The target was a bacterial BrnT family toxin.

Target sequence: MLDFEWDEQKAALNLAKHGVSLTDASAVFKDPFAFDTEDRSMDYGEIRRRIIGLGNGRFLTVIYTERGETIRLISARKATPAERREYEDARW

Starting minibinder sequence: SEEEEMRFIQSVPAGAVAELAEEYRRAGGPEADARDLVRQFEEIVRTNSDLHAVAYRSRKLLREFKAKLARVRQ

Computed backbone of the complex, before any changes:
Amino acid sequence: MLDFEWDEQKAALNLAKHGVSLTDASAVFKDPFAFDTEDRSMDYGEIRRRIIGLGNGRFLTVIYTERGETIRLISARKATPAERREYEDARW
Amino acid sequence: SEEEEMRFIQSVPAGAVAELAEEYRRAGGPEADARDLVRQFEEIVRTNSDLHAVAYRSRKLLREFKAKLARVRQ
């Protein structure tokens, strides 16, 4: 089983700000067409990744990091039009 | 149905694995590596009943192998 974790206080802030629960955002990880790339905005000692995918009928962008076998969700929001284009252009 | 969803989730990376293995062979990469890619994918499918795990681990495997292909092409 793939395990997800997150900071609950940050999850509450994410929901208030973006209208996206991190629980629902985890659904993106089962999208076989997800576009997943290294997040190069900052590097503070761990690799952050950005996954764009379909989760429960919505295109979402999720920032996460890998902690061993666990996926730590950092933030989630609706994908922008440009991010949706990245997803569509990368499709196999 | 859940069975249909799992078949779909598996079929997409199965195609990508086959294509990547062939591309690796054509680039001159060792046959053992191409066989290992296929074997690792089959293990992911065999040992995971969770849709999220199959999709994520397959994508990660492909990502890591693409880095190997890139080194062969240098």

All structures and outcomes described here came from computation, and none was measured experimentally.

Against the target, the design with tyrosine 56 to methionine was predicted to perform far worse than the starting binder. From helix 3, Tyr56 had packed against the target's Leu2, Phe29, Tyr64, Glu66 and Ile71 and hydrogen-bonded to Glu66. Methionine gave no reliable bound structure, probably because a flexible chain replaced neither the broad ring nor its hydroxyl.

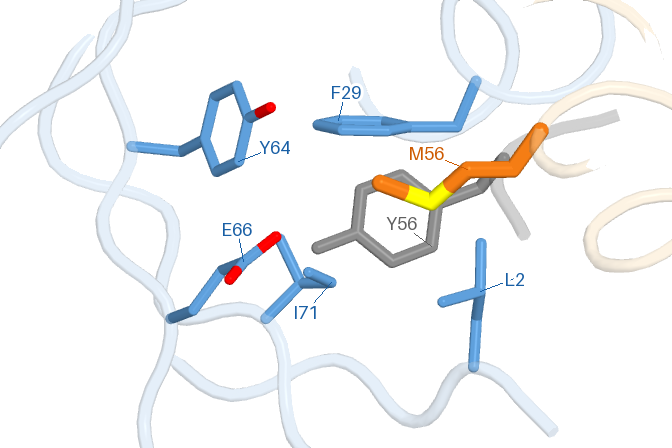
Tyrosine 56 (gray) to methionine (orange), with the target's Leu2, Phe29, Tyr64, Glu66 and Ile71 in blue. In every panel, a dashed line is a polar contact in that particular model; the discussion ignores those that don't recur across predictions.

With alanine 55 to serine in helix 3, the modelled binder appeared to match the starting design, which remained the incumbent. Serine kept alanine's contact with the target's Lys30 and added hydrogen bonds to the backbone of Phe29, Lys30 and Asp31. These may only have repaid the cost of taking a hydroxyl out of water.

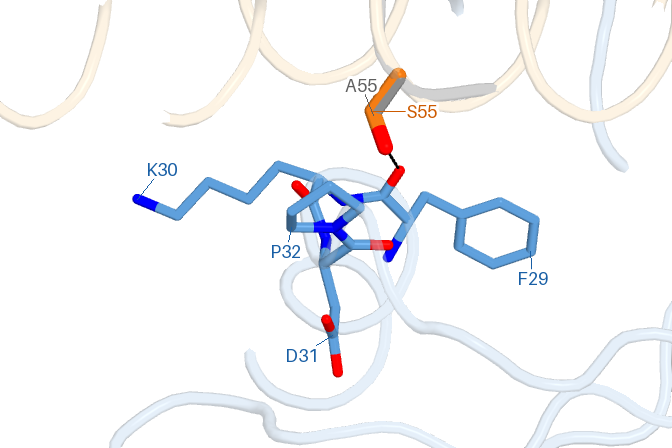
Alanine 55 to serine, with the target's Phe29, Lys30, Asp31 and Pro32.

The next design carried arginine 59 to alanine. Predicted binding was greatly diminished. On helix 3, Arg59 had formed a salt bridge with the target's Asp36, hydrogen-bonded to the Asp31 backbone and rested against Ala34. Alanine lacked the reach and charge for this, which likely explained why the binder could not be placed with confidence.

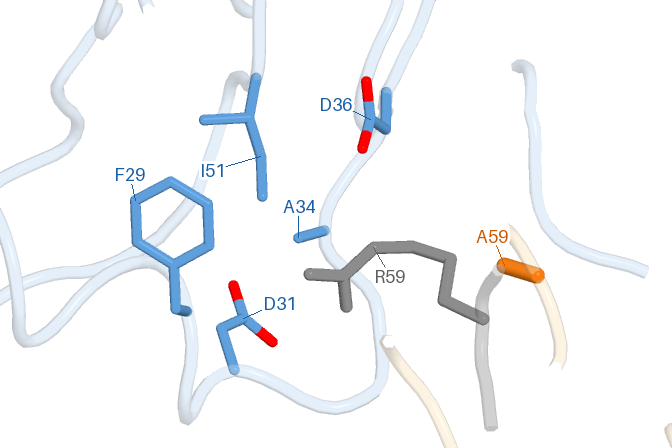
Arginine 59 to alanine, with the target's Asp31, Ala34 and Asp36.

Relative to the incumbent, histidine 52 to tryptophan made the computed interaction much weaker. Early in helix 3, His52 had nestled among the target's Leu2, Phe4, Phe29 and Lys30. No convincing complex emerged with tryptophan, suggesting that its double ring was too large for the site.

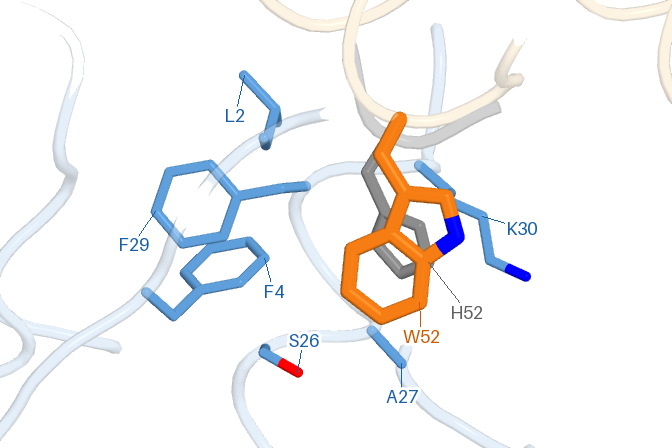
Histidine 52 to tryptophan, with the target's Leu2, Phe4, Phe29 and Lys30.

As modelled, arginine 59 to glutamate made binding far weaker and left the binder's position uncertain. Glutamate could not donate arginine's hydrogen bond to the target backbone, and it would face the target's Asp36 with a like charge. Since neutral alanine had also fared badly, losing arginine was probably damaging enough without any repulsion.

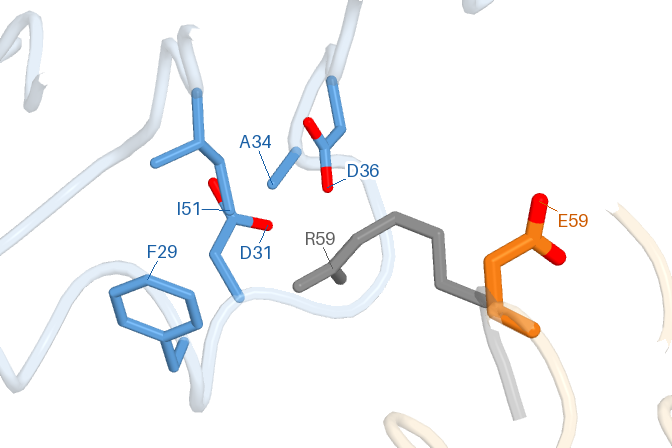
Arginine 59 to glutamate, with the target's Asp31, Ala34 and Asp36.

The alanine 53 to phenylalanine design performed far worse than the incumbent in the prediction. Alanine, on helix 3, had only grazed the target's Leu2, whereas phenylalanine reached Met1, Leu2, Phe29 and Lys30, and other helix 3 residues gained contacts too. In helix 1, however, Glu5 lost its salt bridge to the target's Lys30, and Val12 left the target's Pro32 and Phe33. The ring may have tilted the binder, gaining local packing at the other helix's expense.

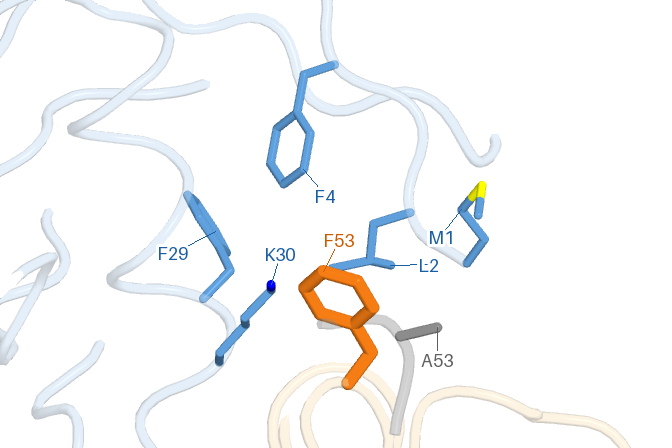
Alanine 53 to phenylalanine, with the target's Met1, Leu2, Phe29 and Lys30.

With lysine 66 to glycine in place, the binder was predicted to match the incumbent, which was retained. Neither residue made a lasting target contact from this part of helix 3, so there was apparently little to lose.

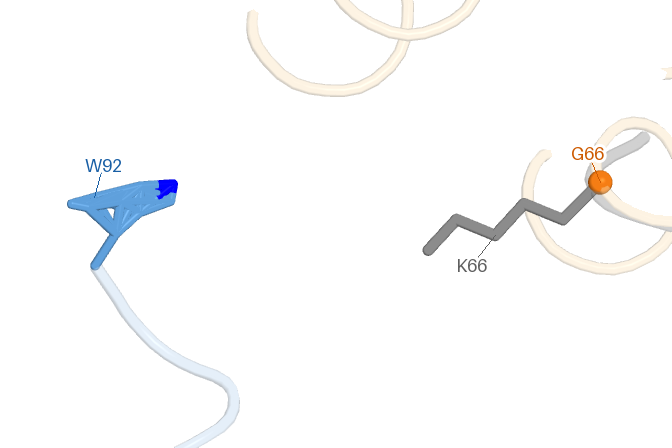
Lysine 66 to glycine, with the target's Trp92.

Alanine 67 to glutamate was examined next. It enhanced predicted binding, and this design became the incumbent. Neither residue at this helix 3 position steadily touched the target, and the binder's Arg59 lost its packing against the target's Ala34. The contacts did not explain the gain.

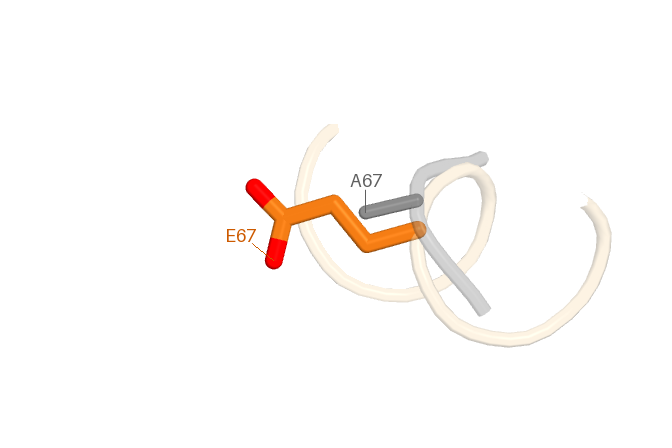
Alanine 67 to glutamate, with no target residue near enough to draw.

Relative to the new incumbent, tyrosine 56 to glycine made the predicted interaction far weaker, with no dependable bound arrangement. Glycine removed the ring that had covered the target's patch around Leu2, Phe29, Tyr64 and Ile71, along with the hydrogen bond to Glu66. As with methionine, those losses were the likely cause, although glycine could also have loosened the helix.

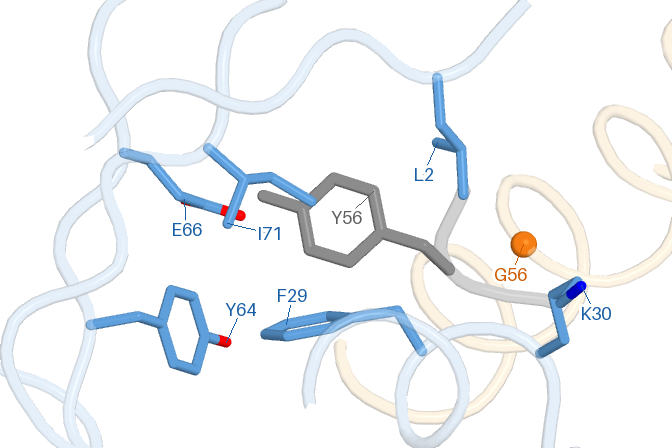
Tyrosine 56 to glycine, with the target's Leu2, Phe29, Tyr64, Glu66 and Ile71.

According to the prediction, proline 13 to phenylalanine made binding stronger, and the mutation joined Glu67 in the incumbent. Proline had made no consistent target contact from helix 1, while phenylalanine lay against the target's Pro32, which the binder's Phe8 no longer touched. The binder's Arg59 traded its salt bridge with the target's Asp36 for contact with Ala34 and a hydrogen bond to the Phe29 backbone. The mutation both added a ring and removed a residue that strains helices, and this comparison could not separate the two.

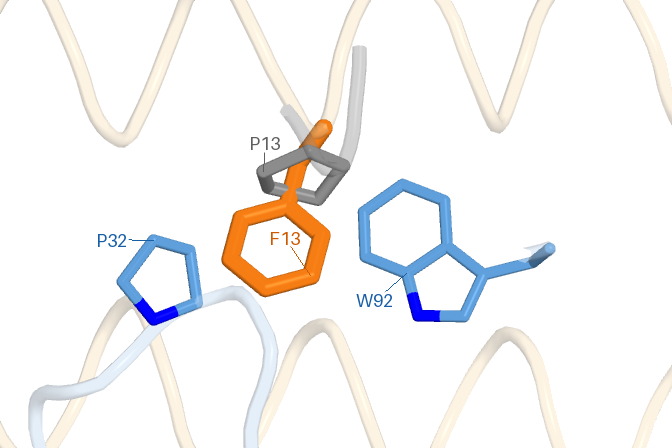
Proline 13 to phenylalanine, with the target's Pro32 and Trp92.

Against the target, the leucine 51 to asparagine design was computed to perform on a par with the incumbent and was not kept. Both side chains leaned on the target's Lys30 from the start of helix 3, suggesting that hydrophobicity was not essential there. The binder's Phe8 regained the target's Pro32, while its His52 lost the target's Phe29.

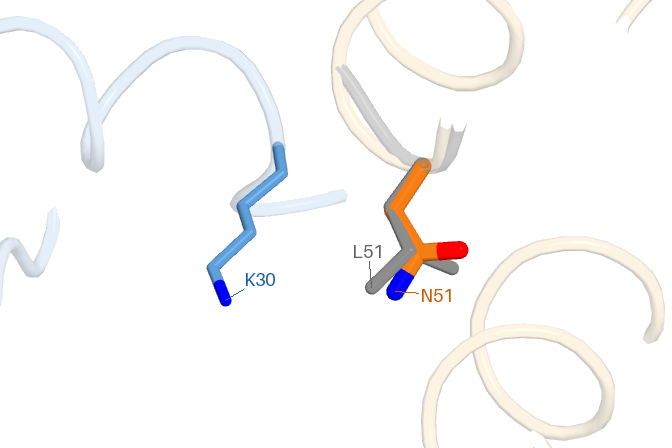
Leucine 51 to asparagine, with the target's Lys30.

With phenylalanine 13 to alanine, the modelled binder appeared to equal the incumbent, so Phe13 stayed. Alanine gave up the contact with the target's Pro32, and the binder's Phe8 resumed it. The earlier gain at this position therefore probably owed more to removing proline than to adding a ring.

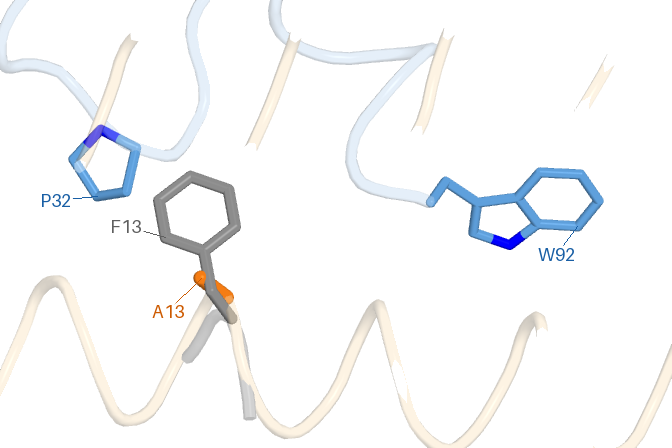
Phenylalanine 13 to alanine, with the target's Pro32 and Trp92.

Another design carried leucine 51 to phenylalanine. Expected binding was sharply diminished, and no trustworthy complex was obtained. Leucine and asparagine had both fitted beside the target's Lys30, so the larger, rigid ring probably exceeded the available room.

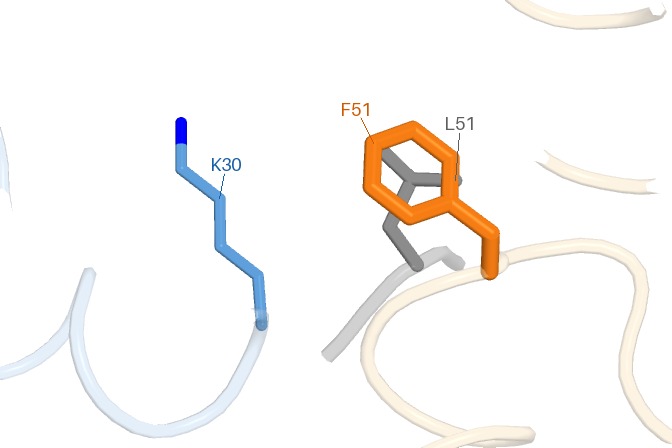
Leucine 51 to phenylalanine, with the target's Lys30.

Compared with the incumbent, lysine 60 to histidine made the modelled interaction weaker. Lysine had extended from helix 3 to form a salt bridge with the target's Glu66. Histidine, shorter and mostly neutral, only brushed that residue, pointing to a need for reach and positive charge.

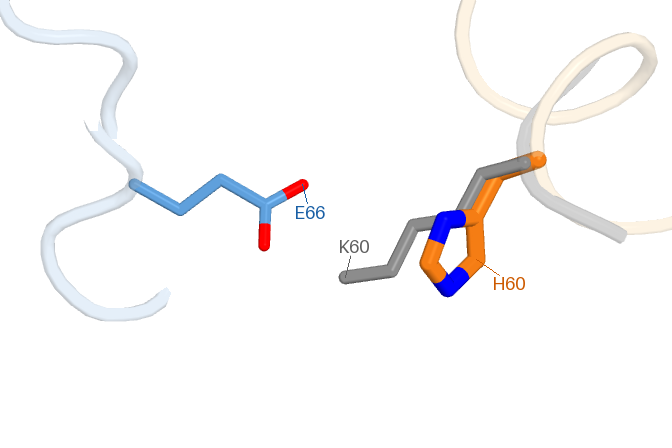
Lysine 60 to histidine, with the target's Glu66.

In the prediction, histidine 52 to leucine made binding weaker. Leucine still met the target's Phe4, Phe29 and Lys30 but lost Leu2, whose backbone also lost its hydrogen bond with the binder's Asp50. Together with the larger setback from tryptophan, this suggested a site suited to a compact, flat ring.

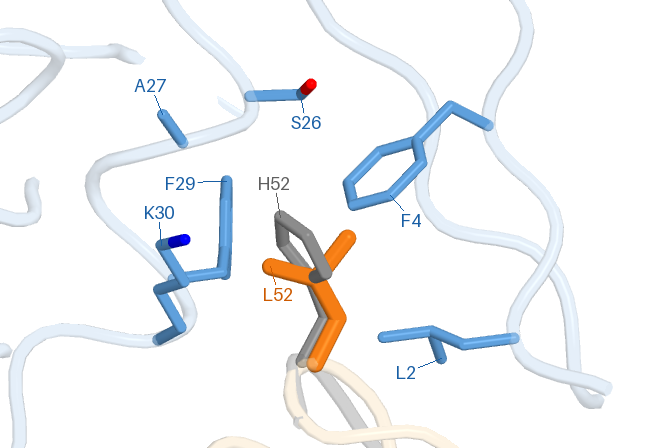
Histidine 52 to leucine, with the target's Leu2, Phe4, Phe29 and Lys30.

The glutamate 5 to asparagine design was predicted to perform far worse than the incumbent, and its placement on the target was unresolved. Glutamate had formed a salt bridge with the target's Lys30, which short, neutral asparagine could not reproduce. That charge pair may have anchored helix 1.

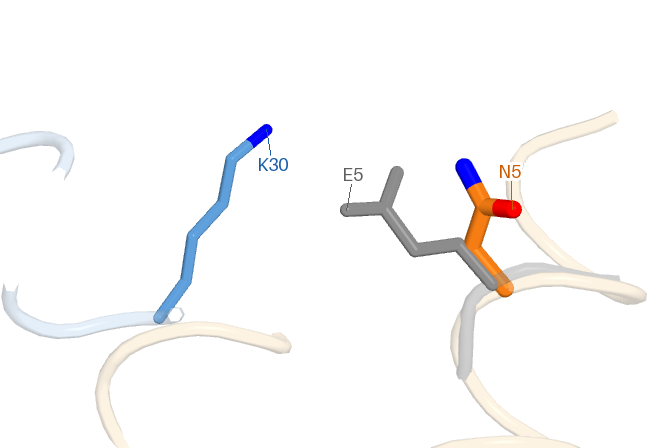
Glutamate 5 to asparagine, laid onto the earlier design's pose, with the target's Lys30.

With serine 11 to alanine in helix 1, computed binding appeared to match that of the incumbent, and the mutation was not carried forward. Neither side chain engaged the target persistently, consistent with a position outside the interface.

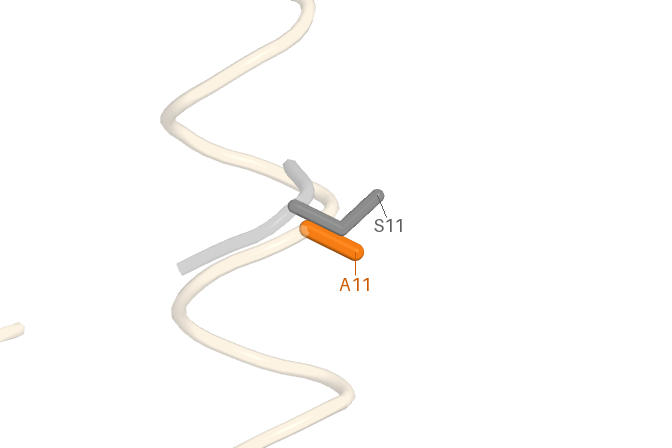
Serine 11 to alanine, with no target residue near enough to draw.

Alanine 16 to arginine was then examined. It enhanced predicted binding and was kept. Alanine had scarcely reached the target's Trp92 from helix 1, whereas arginine lay against it and hydrogen-bonded to the backbone of the target's Pro32. A long side chain with a hydrogen-donating tip plausibly suited both partners. Elsewhere, the binder's Lys66 gained a hydrogen bond to the Trp92 backbone, and its Arg59 recovered the salt bridge to the target's Asp36 while leaving Ala34. The binder's His52 lost contact with the target's Phe29.

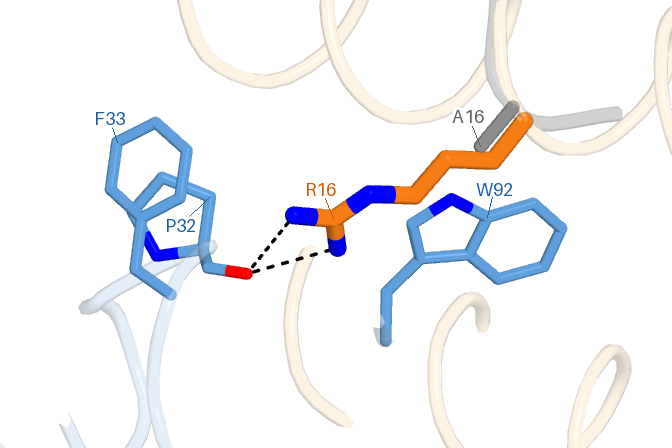
Alanine 16 to arginine, with the target's Pro32, Phe33 and Trp92.

The best design combined alanine 67 to glutamate, proline 13 to phenylalanine and alanine 16 to arginine. It was predicted to bind far better than the starting binder, with a confidently modelled interface.

Final sequence: SEEEEMRFIQSVFAGRVAELAEEYRRAGGPEADARDLVRQFEEIVRTNSDLHAVAYRSRKLLREFKEKLARVRQ

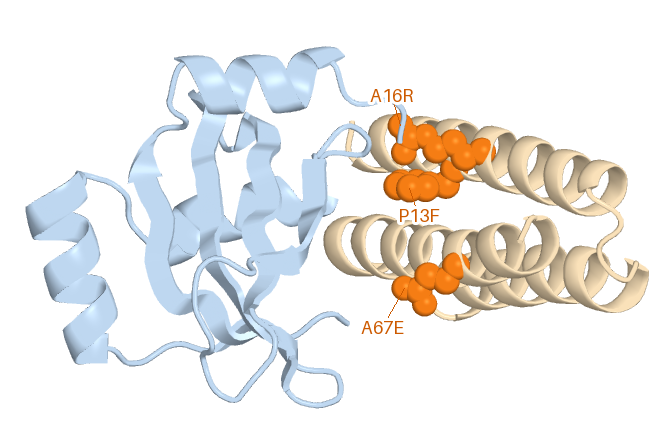
The final complex, with the target pale blue, the binder pale orange and its mutated Phe13, Arg16 and Glu67 side chains as orange spheres.

Overall, the predictions favored an interface carried by the binder's helix 3. They called for tyrosine at 56 to cover the target's hydrophobic patch and hydrogen-bond to its Glu66, and compact histidine at 52 beside the target's Leu2 and Phe4. Long, positive side chains suited the target's acidic residues, with arginine at 59 for Asp36 and the nearby backbone, and lysine at 60 for Glu66.

On helix 1, they favored glutamate at 5 opposite the target's Lys30, phenylalanine or alanine over proline at 13, and arginine at 16 reaching the target's Pro32 and Trp92. Glutamate at binder position 67 helped for reasons the contacts left open.

The predictions disfavored bulky aromatic replacements at binder positions 51, 52 and 53, loss of the ring at 52 or 56, and removal of the charges at 5, 59 and 60. Extra contacts alone, as at 53 and 55, did not ensure better predicted binding.